Biochemist: A proline in a surface loop, lying against two binder tryptophans, marks this site on a Lactococcus VOC family protein. The binder is a nanobody, numbered sequentially along its chain.

The target sequence is MKLDTYGLFVKNLAVMVPFYCENLGFTTEWDGNPDHADLFDKVTGFRLMLSQRNFIEELLGRKTVEFDLNMRMEQAFLVGSHSEVDEKFVAFKLAGIKIISEPVTYPWGQRAFYFADPEGNLSEIFAE

The starting nanobody is EVQLVESGGGLVQAGGSLRLSCVASGITDDDSLMAWYRQPPGNERDWVATIYRDKGNYADSVKGRFTVSRDNAKNTLYLQMNSLEPEDTATYYCWDDDDNIWGQGTLVTVSS

Computed backbone of the complex, before any changes:
């Protein structure tokens, strides 16, 4: 058994697909269908599946919950150096991406900042 | 509360054209994702076209024949359908992502 795929149930794929591809190093052959997109990490090939949230609501007969910030998960994006963390922070701030926390170097040596994707999923850029 | 009402369906001969309209009532977000779907008789609903701001995307089966557009001043989404084929016969639905809202549909019948 392996973790094969991680899925996000999203409202607006026309916002979310470009956000991940342009800012977070994903590729896609998405055709513009608002129901579904497969994204692949450029480095690892790991599949991030974006699906319109009404699909899972209908399948399971339950409503999804709206969050301003979804703190029940995180997506962690590794970069090559502490200076690259700071460079990404500046770029994301200039792009108008919602910053949750500024870069901090922790006592164990990692440097990171936190941001939210357009639908409020908590994420970080970090370096060892 | 937002409601979507489709119109412009009808009977048309193959090779003909129709323009479908979808009027949104109430206050809508001008940054919403809107789409057209169709449900052929006895089949599942299929995606036809999507519009976000001024960019449209199309299913392969309708590329080059159908054009999606929107007039934000009128809160109206349009589907221009040209070179219609009998396989385009379906109930056409308008969809908006803002509250996962569907219209009630408008029937298009393409006769040979």
């Amino acid at each position: 058994m392996k973790l094969d795929t991680y899925g996000l149930f999203v409202k607006n794929l026309a916002v979310m697909v470009p956000f991940y591809c342009e800012n977070l190093g994903f590729t896609t052959e998405w055709d513009g269908n608002p129901d579904h997109a497969d994204l692949f990490d450029k480095v690892t090939g790991f599949r991030l599946m974006l699906s319109q949230r009404n699909f899972i609501e209908e399948l399971l007969g339950r409503k999804t919950v709206e969050f301003d910030l979804n703190m029940r998960m995180e997506q962690a994006f590794l970069v090559g150096s502490h200076s690259e963390v700071d460079e990404k922070f500046v770029a994301f701030k200039l792009a108008g991406i919602k910053i949750i926390s500024e870069p901090v170097t922790y006592p164990w040596g990692q440097r990171a900042f936190y941001f939210a994707d357009p639908e409020g999923n908590l994420s970080e850029i970090f370096a060892e | 509360e937002v409601q979507l009402v489709e119109s412009g369906g009808g009977l048309v001969q193959a090779g003909g054209s129709l323009r479908l309209s979808c009027v949104a009532s109430g206050i809508t977000d001008d940054d919403s994702l809107m789409a057209w779907y169709r449900q052929p008789p006895g089949n599942e609903r299929d995606w036809v076209a999507t519009i976000y701001r001024d960019k449209g995307n199309y299913a392969d089966s309708v590329k080059g024949r159908f054009t999606v557009s929107r007039d934000n001043a009128k809160n109206t989404l349009y589907l221009q359908m040209n070179s219609l084929e009998p396989e385009d016969t379906a109930t056409y639905y308008c969809w908006d992502d803002d509250d996962n809202i569907w219209g009630q549909g408008t029937l298009v019948t393409v006769s040979s």

How do they meet?

Structural biologist: All structures and binding outcomes here are computed, and none is measured. That proline is the target's Pro34, touched by the binder's Trp47 and Trp95. The binder's Leu33 and Tyr52 reach the helix bearing the target's Ala14, while CDR3 meets the target's Lys11, Asn12, Gln52 and Asn54. Each candidate is compared with the template, the best design so far.

Biochemist: What does D97N do in CDR3?

Structural biologist: It is predicted to strengthen binding greatly, and becomes the template. Asp97 hydrogen-bonds to the target's Asn12, whereas Asn97 bonds to the Lys11 backbone and Gln52. An amide can donate as well as accept hydrogen bonds, which may suit this polar patch. The gain comes although the binder's Thr50 loses its bond to the target's Gly32 backbone and Trp95 leaves Gln52.

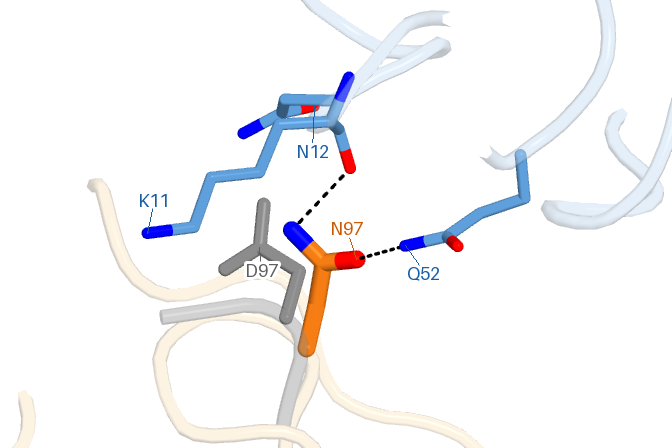
D97N beside the target's Lys11, Asn12 and Gln52, with the old side chain gray, the new one orange and target residues blue. The close-ups each come from a single predicted structure, whose polar contacts are dashed; only those that persist from model to model count as bonds in the text.

Biochemist: And L33I, in CDR1?

Structural biologist: A large predicted loss. Leu33 rests against the target's Ala14, but with isoleucine no reliable binding arrangement emerges. Branching nearer the backbone may fit poorly here.

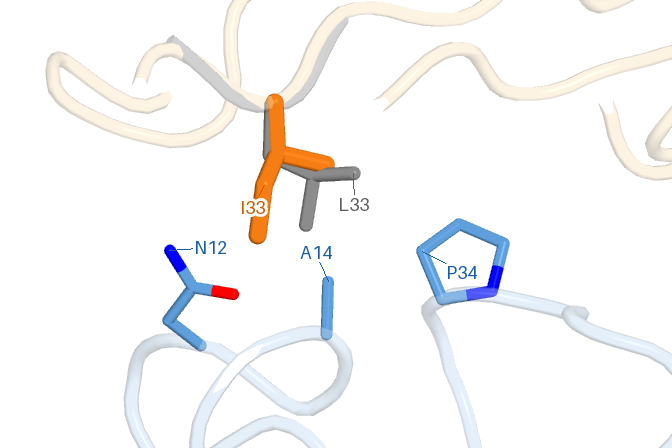
L33I laid onto the template's pose, near the target's Asn12, Ala14 and Pro34.

Biochemist: How does K55Q fare in CDR2?

Structural biologist: Predicted binding is essentially unchanged, so the template stays. Neither lysine nor glutamine makes lasting contact with the target, which probably explains why the charge matters little.

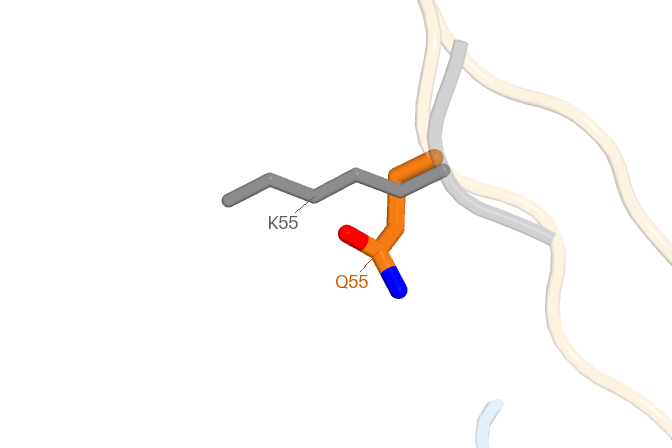
K55Q, with no target residue close enough to draw.

Biochemist: What about G56L, next door?

Structural biologist: The calculation is indifferent, and Gly56 is kept. Neither residue engages the target consistently. The backbone of the binder's Asn97 gains a hydrogen bond to the target's Lys11, without evident benefit.

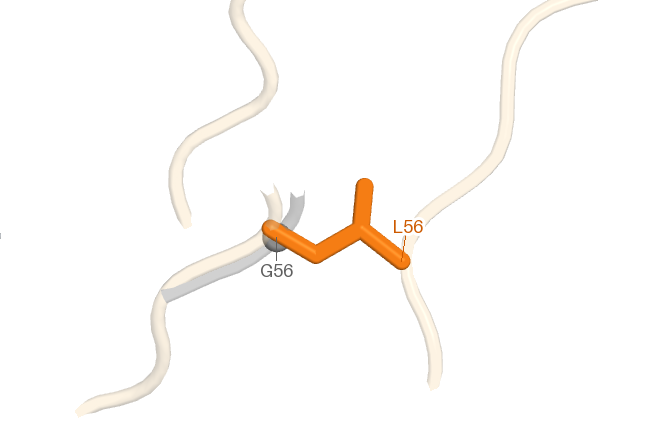
G56L, with no target residue nearby to show.

Biochemist: What happens with W95P, in CDR3?

Structural biologist: It is strongly disfavored by the calculation. Trp95 covers the target's Pro34, and proline loses that contact. The binder's Asn97 and Asn100 also give up their hydrogen bonds, and new ones, including bonds to the target's Asn54 and Glu58, do not compensate. Removing the broad ring and constraining the backbone may both unsettle CDR3.

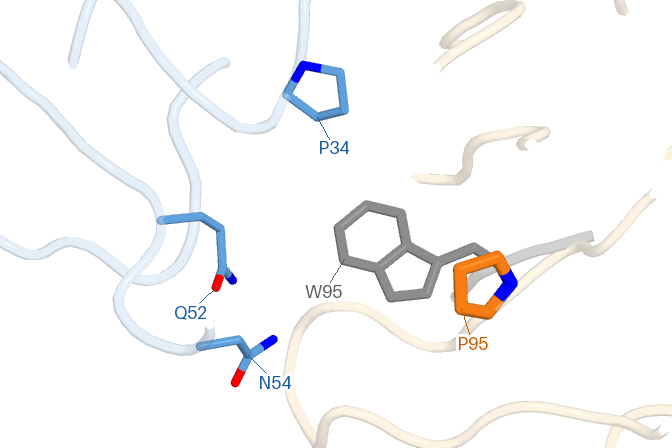
W95P with the target's Pro34, Gln52 and Asn54.

Biochemist: And L33G?

Structural biologist: This replacement is predicted to weaken binding sharply. Glycine has no side chain to reach the target's Ala14, so the leucine's nonpolar contact is presumably missed.

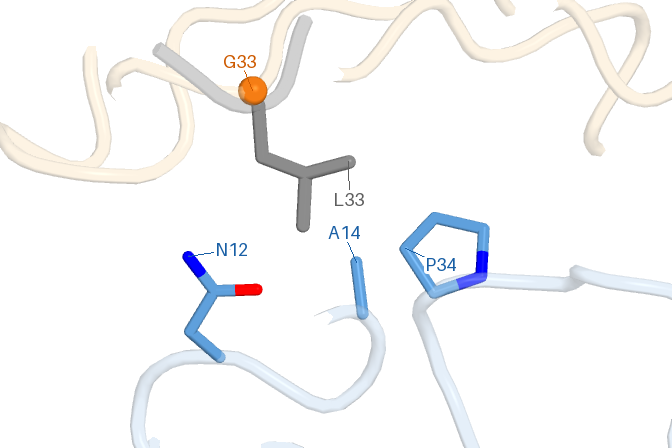
L33G near the target's Asn12, Ala14 and Pro34.

Biochemist: How does Y52W do in CDR2?

Structural biologist: The predicted loss is large. Tyr52 lies against Ala14 and Val15 on the target's helix, while the tryptophan candidate has no dependable placement. The larger ring may not fit, or the hydroxyl may matter.

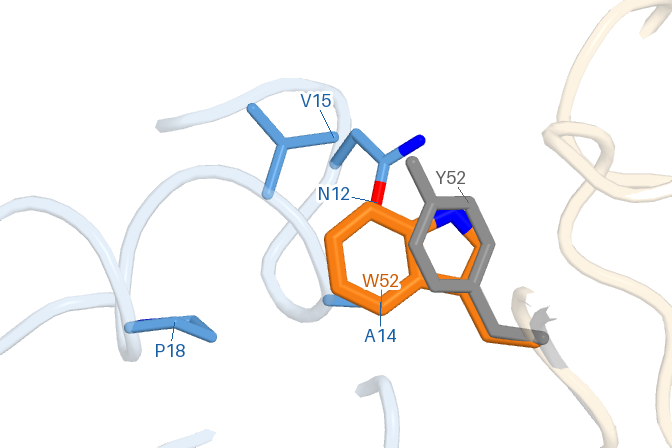
Y52W superimposed on the template's pose, by the target's Asn12, Ala14, Val15 and Pro18.

Biochemist: And T50V, also in CDR2?

Structural biologist: The calculation disfavors it. Thr50 only grazes the target's Gly32 and Pro34. Valine, with a methyl replacing the hydroxyl, settles against Pro34, but the binder's Trp95 loses that proline and Leu33 loses Ala14. One new contact seems to cost two others.

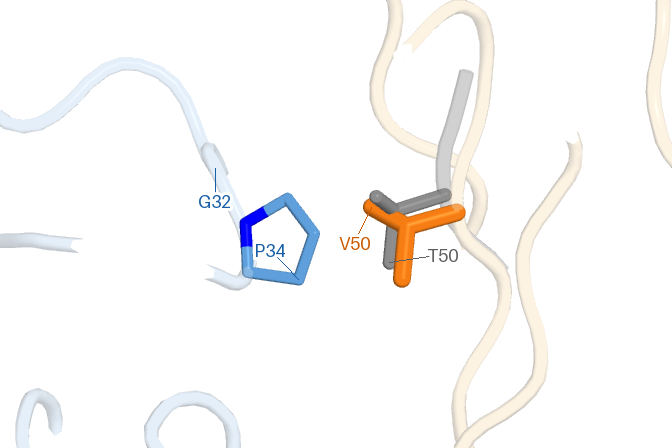
T50V beside the target's Gly32 and Pro34.

Biochemist: What does D98S do in CDR3?

Structural biologist: Binding is predicted to weaken greatly. Asp98 bonds through its backbone to the target's Lys11, and the serine candidate finds no convincing orientation. Serine could make that same bond, so the contact alone is no explanation. Charge may matter, since Asp98 forms a salt bridge with Lys11 in the starting design.

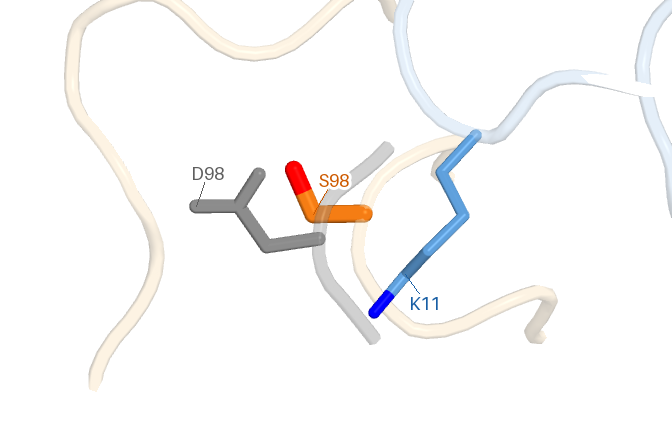
D98S next to the target's Lys11.

Biochemist: What about L33V?

Structural biologist: A predicted loss, though milder than with isoleucine or glycine. Valine only brushes the target's Asn12 and Ala14, and seems too short to reproduce leucine's packing.

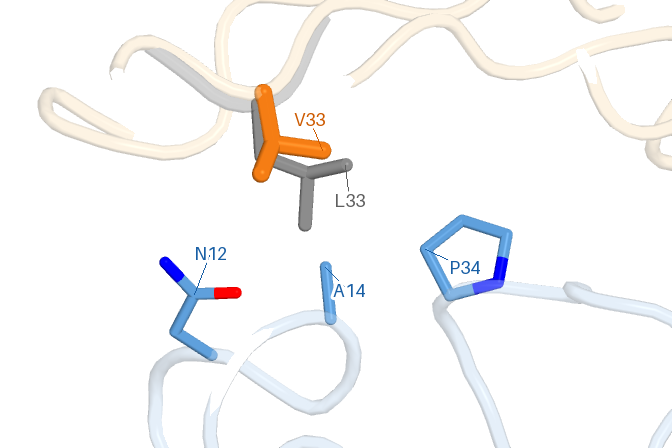
L33V with the target's Asn12, Ala14 and Pro34.

Biochemist: And N100V, in CDR3?

Structural biologist: It is predicted to weaken binding. Asn100 both nestles against the target's Asn54 and hydrogen-bonds to it. Valine's side chain cannot make that bond and scarcely reaches Asn54 or Glu57. The binder's Thr50 regains its bond to Gly32, but that falls short.

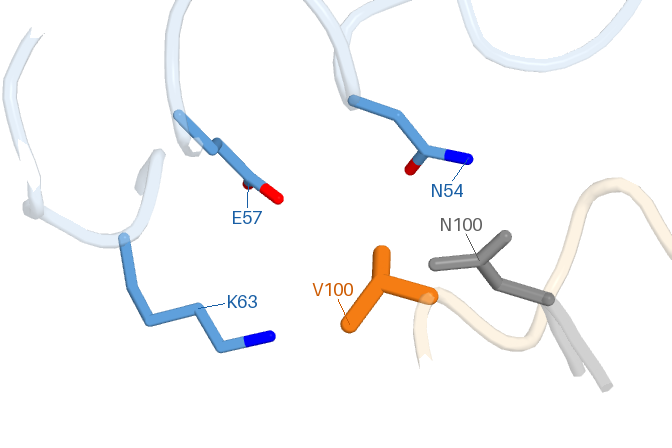
N100V near the target's Asn54, Glu57 and Lys63.

Biochemist: How does N97S compare?

Structural biologist: It is disfavored by the calculation. The shorter serine loses asparagine's bonds to the target's Lys11 and Gln52, keeping only glancing contact with them and Asn12. The binder's Thr50 and Trp95 recover their starting contacts with Gly32 and Gln52, without offsetting the loss.

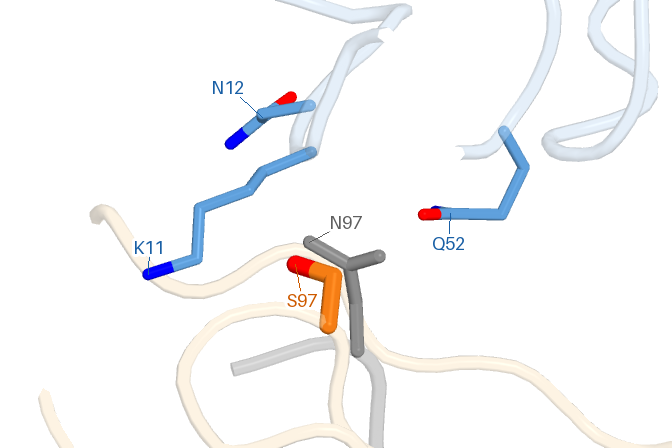
N97S among the target's Lys11, Asn12 and Gln52.

Biochemist: And L33H?

Structural biologist: A large loss is predicted. Leucine's contact with the target's Ala14 gives way to an uncertain pose. A flat, polar ring probably suits that small nonpolar surface poorly.

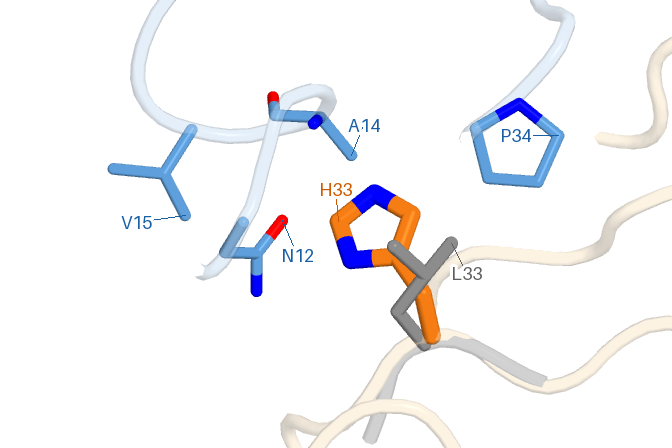
L33H placed on the template's pose, near the target's Asn12, Ala14, Val15 and Pro34.

Biochemist: What comes of N100W?

Structural biologist: The calculation strongly disfavors it, and yields no trustworthy arrangement. Like valine, tryptophan lacks the amide that pairs with the target's Asn54, and its bulk may add a clash.

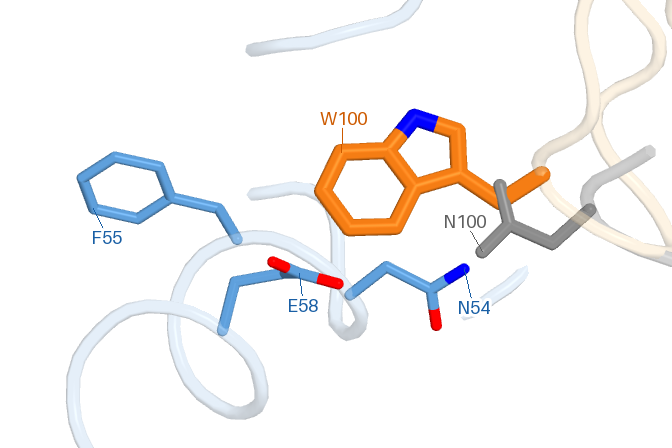
N100W with the target's Asn54, Phe55 and Glu58.

Biochemist: What about N57Y, in CDR2?

Structural biologist: A predicted gain, and this candidate becomes the template. Asn57 touches only the target's Gly32, whereas Tyr57 spreads across Trp30, Asp31 and Gly32. Glycine leaves the loop backbone exposed, which plausibly suits a flat ring. The binder's Leu33 also picks up Pro34, and Thr50 bonds to the Gly32 backbone again.

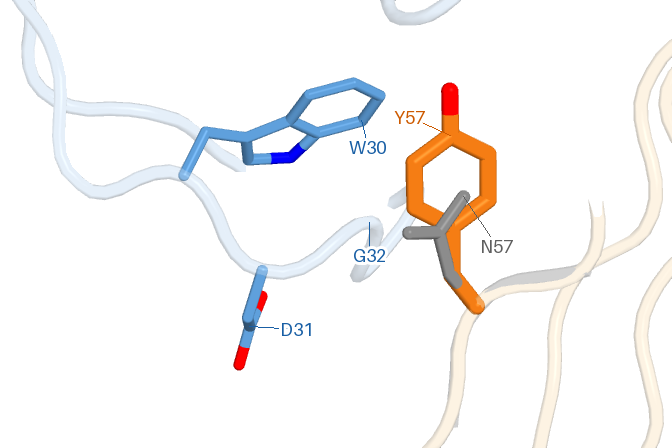
N57Y beside the target's Trp30, Asp31 and Gly32.

Biochemist: And N97G?

Structural biologist: Predicted binding is about the same, so Asn97 stays. Glycine loses the hydrogen bonds to the target's Lys11 and Gln52 and hardly meets either. The binder's Tyr37 gains packing against Asp35, while Leu33 leaves Pro34. The contacts do not explain why glycine is tolerated when serine is not, though the templates differ. Asparagine's bonds therefore seem dispensable here, and shedding aspartate's charge may be part of its earlier advantage.

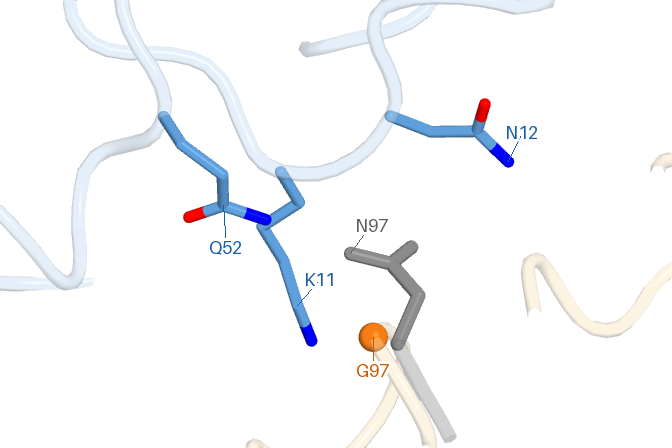
N97G near the target's Lys11, Asn12 and Gln52.

Biochemist: How does R53Q fare in CDR2?

Structural biologist: There is no clear predicted change, and Arg53 is kept. Neither side chain holds a contact with the target. The binder's Leu33 again leaves Pro34, at no apparent cost.

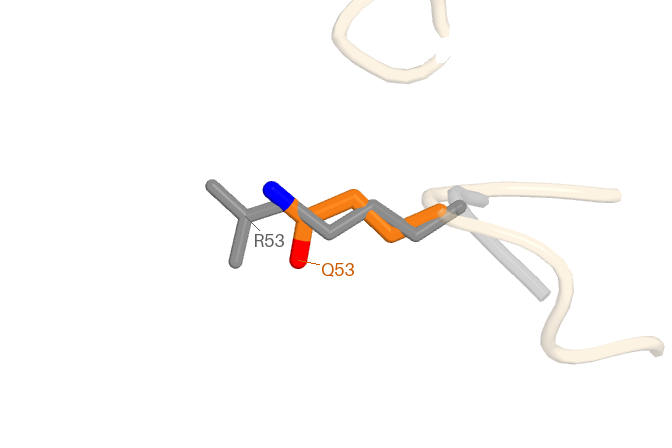
R53Q, with no target residue within drawing range.

Biochemist: Which design is best overall?

Structural biologist: The one carrying D97N/N57Y. It is a large predicted gain over the start, with moderate confidence in the modelled interface.

Its sequence is EVQLVESGGGLVQAGGSLRLSCVASGITDDDSLMAWYRQPPGNERDWVATIYRDKGYYADSVKGRFTVSRDNAKNTLYLQMNSLEPEDTATYYCWDNDDNIWGQGTLVTVSS

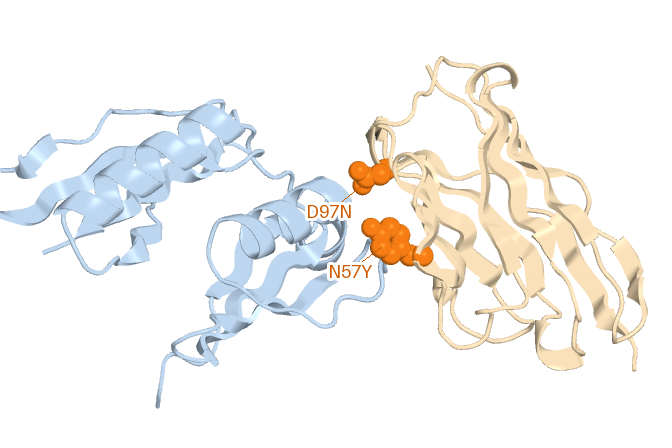
The final complex, target pale blue and binder pale orange, with side chains that differ from the start as orange spheres.

Biochemist: So what does this target want from a binder?

Structural biologist: The predictions favor aromatic rings over its loop and helix: Tyr57 across the target's Trp30 to Gly32, Trp95 on Pro34, and Tyr52 on Ala14 and Val15. In the binder's framework, Trp47 covers the target's Asp31 to Pro34 and Tyr37 hydrogen-bonds to Asp35, though neither is varied here.

Elsewhere on the binder, they favor leucine at 33, threonine at 50 near the target's Gly32, aspartate at 98 beside Lys11, and asparagine at 100 facing Asn54. Position 97 prefers asparagine to aspartate or serine, with glycine comparable alongside Tyr57. The replacements at 53, 55 and 56 make little difference.

The predictions advise against shortening, rebranching or adding polarity to Leu33, putting proline at 95, enlarging Tyr52, removing the charge at 98, or trading the polar groups at 50 and 100 for hydrophobic ones.